The target is a DUF2218 domain-containing protein from Hyphomicrobiales.

Target sequence: MAIQSRTLIQTDHASKYLQQLAKHWSHKLADLTFDETTAHIPFRQGVILDMFANKDALEVQFITTDEDDALKMEGVFDRHLERFAFRETLHIDWHRKTLA

Starting minibinder: MSELDKEFLKIIEEGLKLAKNEEAKRILRKVFKLFKSIEDEDLKGYIGAAIDLAVEDFEEEPSEEMELYLFKLAKSLAKEIEKLLKERKKKQ

Structure prediction before any mutation:
């Protein structure tokens, strides 16, 4: 049973943050791929982050294995993004859904 | 020493307290020395954030795996800083 977590973060710097996050995690994760607008980040079995950057927003999705893991990974993402976004305050609202 | 340097030193000292690998300790000290030579405050902010996050992860889970992660990150950042400083000297 998988959990989907989604957020849409309003920012003019979505591509910058996407690339910073992906580059940071690339030091640990071997199967990570990204370019200026997309990132696919498999943290571990059943735990996958996807990001999509457009002009005005960063779209973020986690797939996780249960609700506790979803909460943990949402927190991991929030902490990392907020640290790299040191010049602005970002509003991050997660919406969770159980996938069949 | 700048305020950014003082904050980064605190982060490095936290990592040094936890690290058990001598190479990891050496690279952490090297990153700090290089950090002080950076003039671009945006770059300093990025590097500080990246190392702070890795140290926080290591503090939360003090393991060989997390130490290796911190070491790899610090080594990569030190290499990038050295390249930038070398290029600045050539343009002078």
């Amino acid at each position: 049973m998988a959990i989907q977590s989604r957020t849409l973060i309003q920012t003019d710097h979505a591509s910058k943050y996407l690339q910073q996050l992906a580059k940071h995690w690339s030091h640990k994760l071997a199967d990570l791929t990204f370019d200026e607008t997309t990132a696919h980040i498999p943290f571990r079995q059943g735990v996958i982050l996807d990001m999509f950057a457009n002009k005005d927003a960063l779209e973020v999705q986690f797939i996780t294995t249960d609700e506790d893991d979803a909460l943990k990974m949402e927190g991991v993402f929030d902490r990392h993004l907020e640290r790299f976004a040191f010049r602005e305050t970002l509003h991050i609202d997660w919406h969770r859904k159980t996938l069949a | 020493m700048s305020e950014l340097d003082k904050e980064f030193l605190k982060i490095i000292e936290e990592g040094l307290k936890l690290a058990k690998n001598e190479e990891a300790k050496r690279i952490l000290r090297k990153v700090f020395k290089l950090f002080k030579s950076i003039e671009d405050e945006d770059l300093k902010g990025y590097i500080g954030a990246a190392i702070d996050l890795a140290v926080e992860d290591f503090e939360e889970e003090p393991s060989e795996e997390m130490e290796l992660y911190l070491f790899k990150l610090a080594k990569s950042l030190a290499k990038e800083i050295e390249k930038l400083l070398k290029e600045r000297k050539k343009k002078q």

Every structure here is a prediction, and each verdict on binding was computed from those structures rather than measured.

We began with A50S, in the binder's third helix, and it was computed to be strongly favorable. Alanine had rested against the target's F84. Serine kept that contact and added a hydrogen bond to the target's H24, which the binder's L53 now also touched. A small hydroxyl probably suited this spot beside a histidine, and we carried S50 forward.

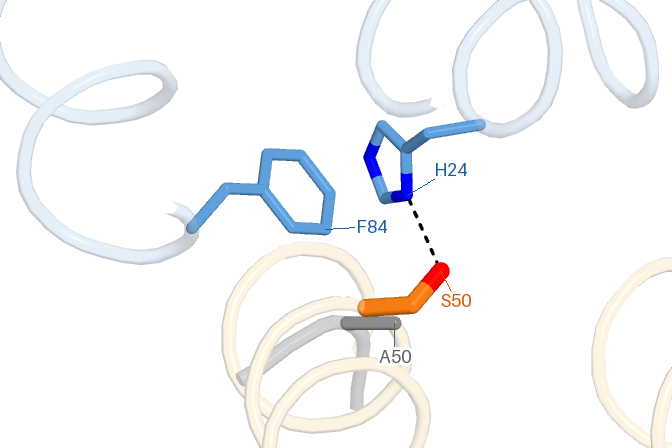
A50S beside the target's H24 and F84, with the old side chain in gray, the new one in orange and target residues in blue. Dashes in these pictures mark polar contacts in a single prediction; the description keeps to bonds found in a majority of the models.

Round two tried D57L on the same helix, with a markedly unfavorable computed result. Aspartate had formed a salt bridge with the target's R79, and with leucine the complex could no longer be modelled reliably. Putting a hydrocarbon where arginine had found an opposite charge was a plausible cause.

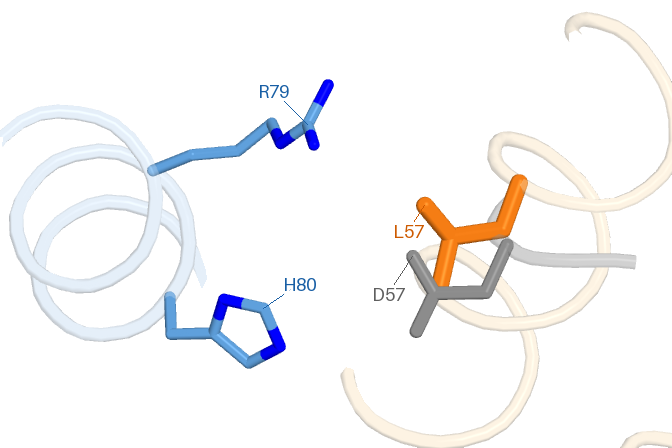
D57L with the target's R79 and H80.

Next came S50T, computed to be highly unfavorable. Threonine hardly reached the target's H24 and F84, both of which serine had engaged. The binder's L53 and D57 also lost the target's R79, and its E80 lost the target's K23. The extra methyl group may have crowded the site and shifted the helix.

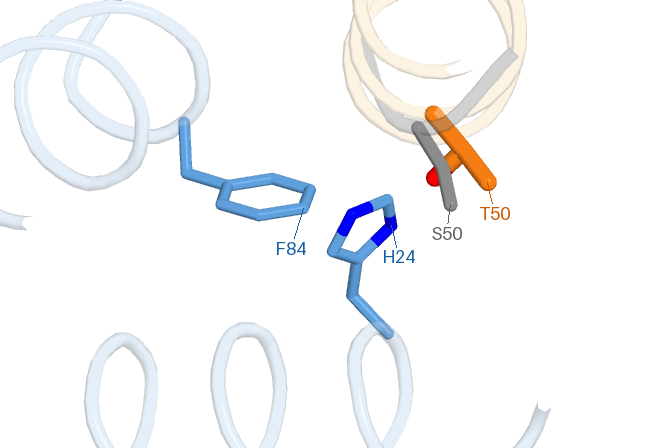
S50T with the target's H24 and F84.

In round four, L53V was computed to be very unfavorable. Leucine had lain against the target's H24, R79, H80, R83 and F84. The shorter valine let go of R79 and F84, and new packing between the binder's D52 and the target's R83 evidently did not compensate. This central position seemed to need leucine's reach.

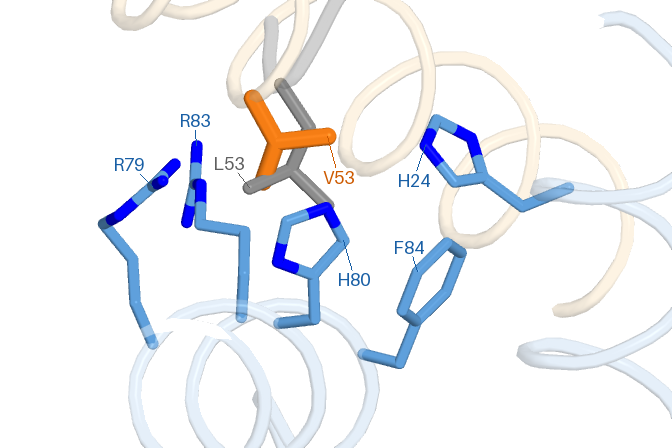
L53V among the target's H24, R79, H80, R83 and F84.

For Y69F, in the binder's fourth helix, the computed effect was strongly favorable. Tyrosine had hydrogen-bonded to the target's H24, including its backbone, while leaning on H27 and K28. Phenylalanine gave up those bonds and packed against all three residues. Perhaps the ring settled better without a hydroxyl to accommodate. F69 joined S50 in the best design so far.

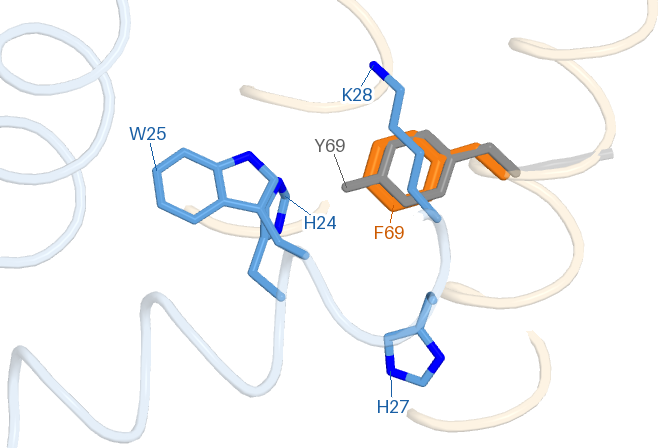
Y69F with the target's H24, W25, H27 and K28.

Round six, D52G, was computed to be neutral. This third-helix aspartate had paired with the target's R83, which glycine only grazed. The bridge appeared dispensable, possibly because the binder's E56 also served that arginine. We kept aspartate.

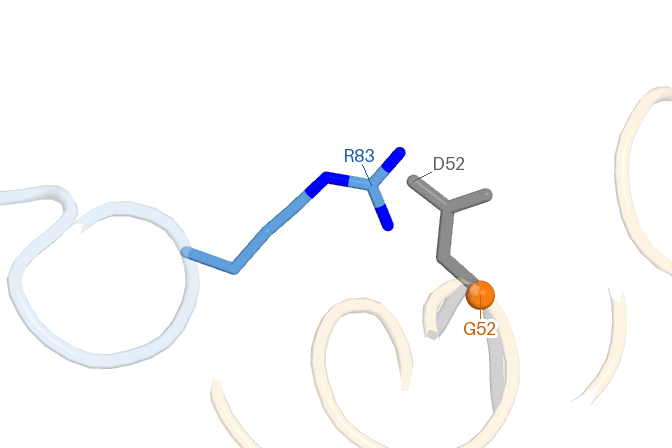
D52G next to the target's R83.

At the same position, D52Y made little computed difference. Tyrosine lay against the target's R83 in place of the salt bridge, and the binder's E56 lost its own bridge to that arginine. Position 52 thus seemed to tolerate very different sizes, though tyrosine offered no reason to switch.

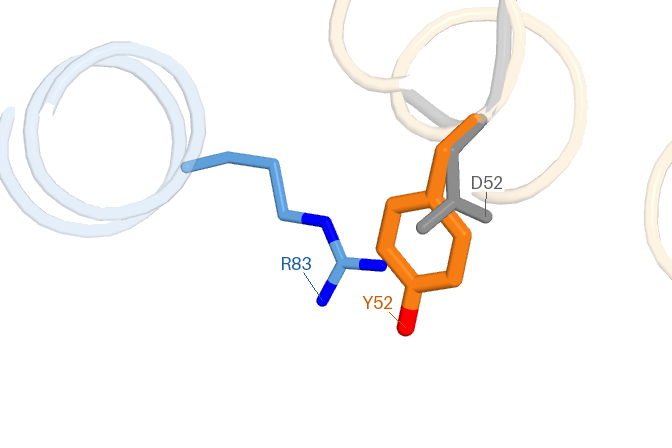
D52Y next to the target's R83.

Round eight combined A54S and S76F, a pair computed to be sharply unfavorable. In the third helix, position 54 only brushed the target's H24 with either side chain. In the fourth, serine had scarcely met the target's H27, whereas phenylalanine pressed against both H27 and K23. Meanwhile, the binder's L53 lost H24 and its E80 lost the bridge to K23. The bulky ring may have disturbed the fit, but neither substitution was tested alone.

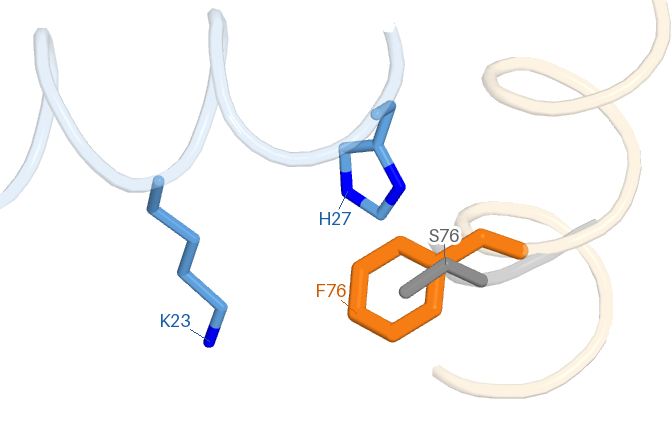
S76F with the target's K23 and H27.

E61D and L73V came together in round nine and were computed to be favorable. Loop position 61 had no lasting target contact before or after, and in the fourth helix valine packed against the target's H27 as leucine had. Elsewhere, the binder's D57 gained a salt bridge to the target's K28, and its K72 reached H27. The binder's S50 lost its contacts with the target's H24 and F84, and L53 also left H24. This suggested a small repositioning that we could not assign to either substitution. Both entered the best design so far.

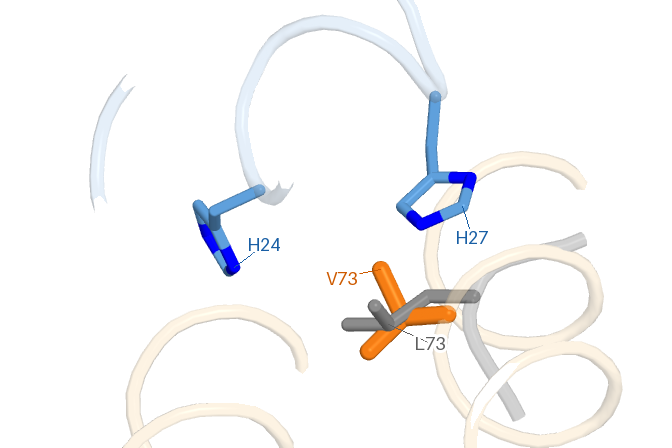
L73V with the target's H24 and H27.

The computed outcome for E41I was essentially unchanged. In the third helix, glutamate and isoleucine alike only skimmed the target's R87, so there was apparently little to gain or lose. Glutamate stayed.

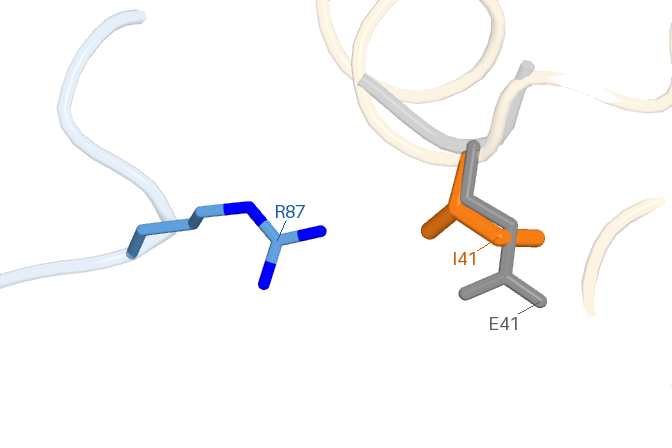
E41I near the target's R87.

Round eleven tested F69A, which was computed to be severely unfavorable. Phenylalanine had covered the target's H24, H27 and K28, while alanine just grazed K28. The binder's K72 also lost H27. New contacts from the binder's Y46 to the target's K23, and from its S76 to H27, seemed a poor replacement for the ring.

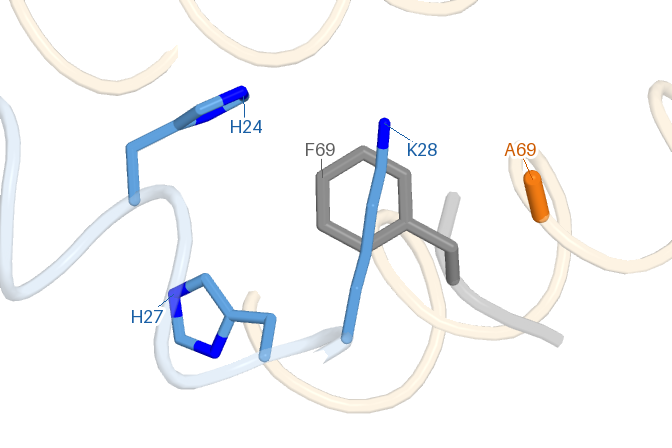
F69A with the target's H24, H27 and K28.

With D40N and E67L, the computed result was heavily unfavorable. Neither the loop position 40 nor the fourth-helix position 67 touched the target consistently, before or after. The binder's D57 lost its bridge to the target's K28, but the contacts did not explain so large a drop. Removing two negative charges may have mattered against this basic surface.

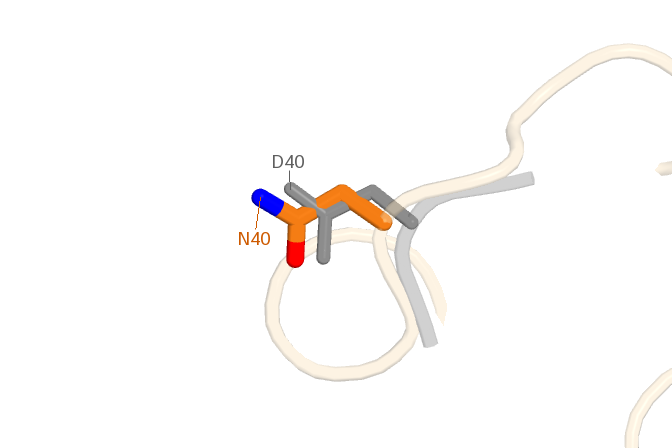
D40N, with no target residue close enough to be drawn.

In round thirteen, K83E was computed to be neutral. This fourth-helix position of the binder had no stable target contact with either charge, so simply adding negative charge did not appear to help. We retained lysine.

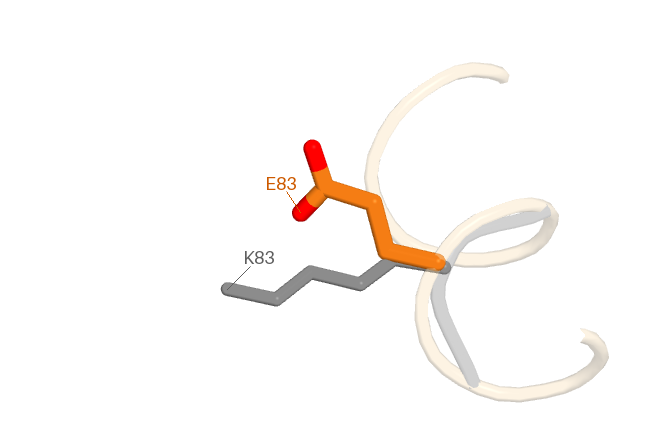
K83E, with no target residue near enough to show.

Y46F and E56D, both in the third helix, were together computed to be unfavorable. Phenylalanine preserved tyrosine's packing against the target's Q20 and F84. Glutamate had bridged the target's R79 and R83, but the shorter aspartate reached only R79. That loss was a possible cause, although the same bridge had vanished without penalty with D52Y, and the missing tyrosine hydroxyl could also have contributed.

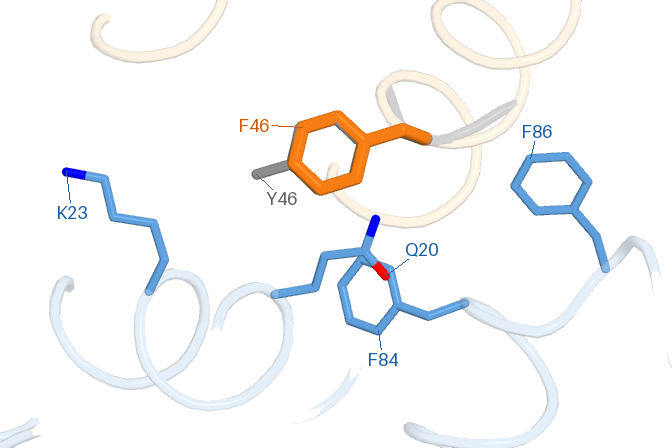
Y46F with the target's Q20, K23, F84 and F86.

Round fifteen paired A49G with F69L, and the computed effect was deeply unfavorable. In the third helix, alanine had nestled against the target's R83 and F84, which glycine hardly touched. Leucine kept only the target's K28 from phenylalanine's three partners, and the binder's K72 lost H27. The binder's Y46 and L53 picked up the target's K23 and H24, respectively. Both substitutions thinned the packing, and glycine can destabilize a helix, so either could have been responsible.

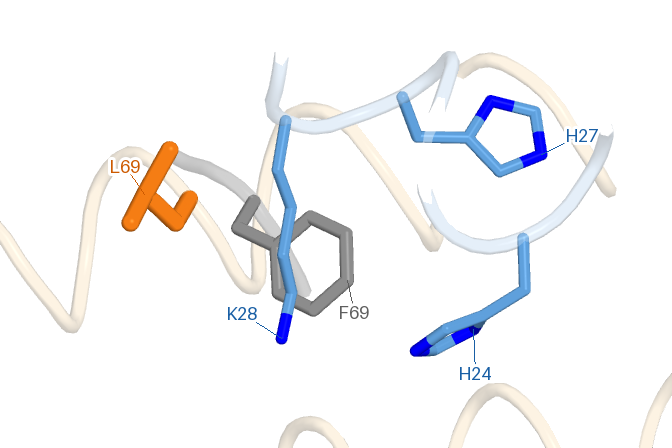
F69L with the target's H24, H27 and K28.

V73S was computed to be unfavorable. Serine kept valine's contact with the target's H27 and added a hydrogen bond to it. The binder's S50 regained the target's H24 and F84, and its L53 regained H24, but its D57 lost the bridge to the target's K28. That bridge, or a nonpolar surface against H27, may have been worth more than the added hydrogen bonds. Valine remained.

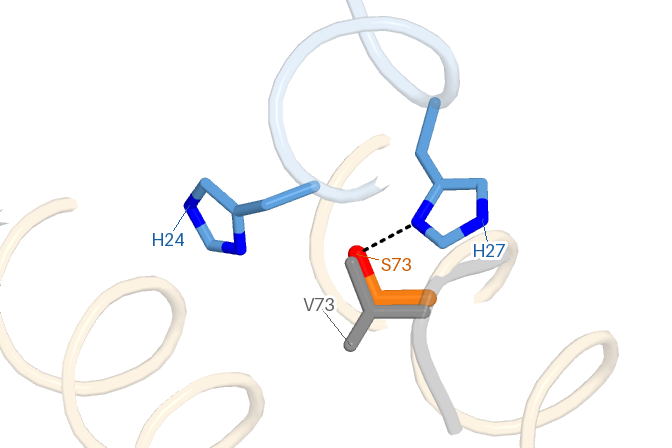
V73S with the target's H24 and H27.

The best design overall came from round nine and carried A50S, E61D, Y69F and L73V. Its interface was modelled with confidence, and its predicted binding was far better than that of the starting design.

Final sequence: MSELDKEFLKIIEEGLKLAKNEEAKRILRKVFKLFKSIEDEDLKGYIGASIDLAVEDFEEDPSEEMELFLFKVAKSLAKEIEKLLKERKKKQ

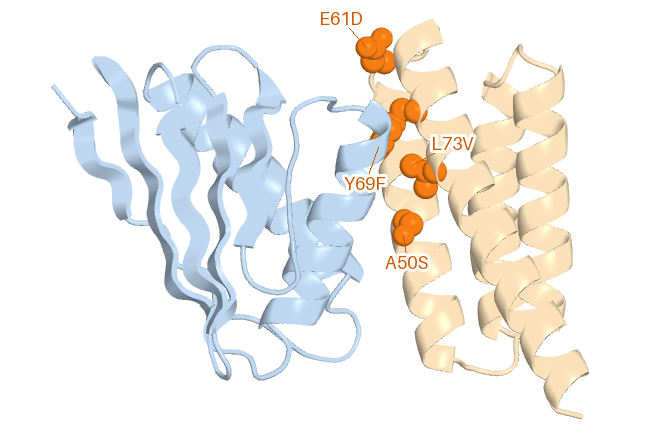
The whole final complex, with the target in pale blue, the binder in pale orange and side chains that differ from the start as orange spheres.

So what did this target want? The predictions favored two packed patches surrounded by acidic side chains. On the binder's third helix, Y46, A49 and the long, nonpolar L53 gathered around the target's F84, with L53 also reaching R79, H80 and R83. Position 50 did best as serine, even though its hydrogen bond was absent from the final model. On the fourth helix, the predictions favored phenylalanine at 69 against the target's H24, H27 and K28, with K72 and a nonpolar residue at 73 beside H27.

Around those patches, the binder's D57 paired with the target's K28 and R79, E56 with R79 and R83, D42 with R87 and E80 with K23, although the last two pairs were never tested directly. Binder positions 41, 52 and 83 tolerated the substitutions tried.

The predictions argued against threonine at 50, shortening L53, replacing the acid at 57 with leucine, removing the ring at 69 and placing serine at 73. They also disfavored the pairs A54S with S76F, D40N with E67L, Y46F with E56D and A49G with F69L. An extra hydrogen bond or contact was no guarantee of better predicted binding, since its value seemed to depend on what shifted around it.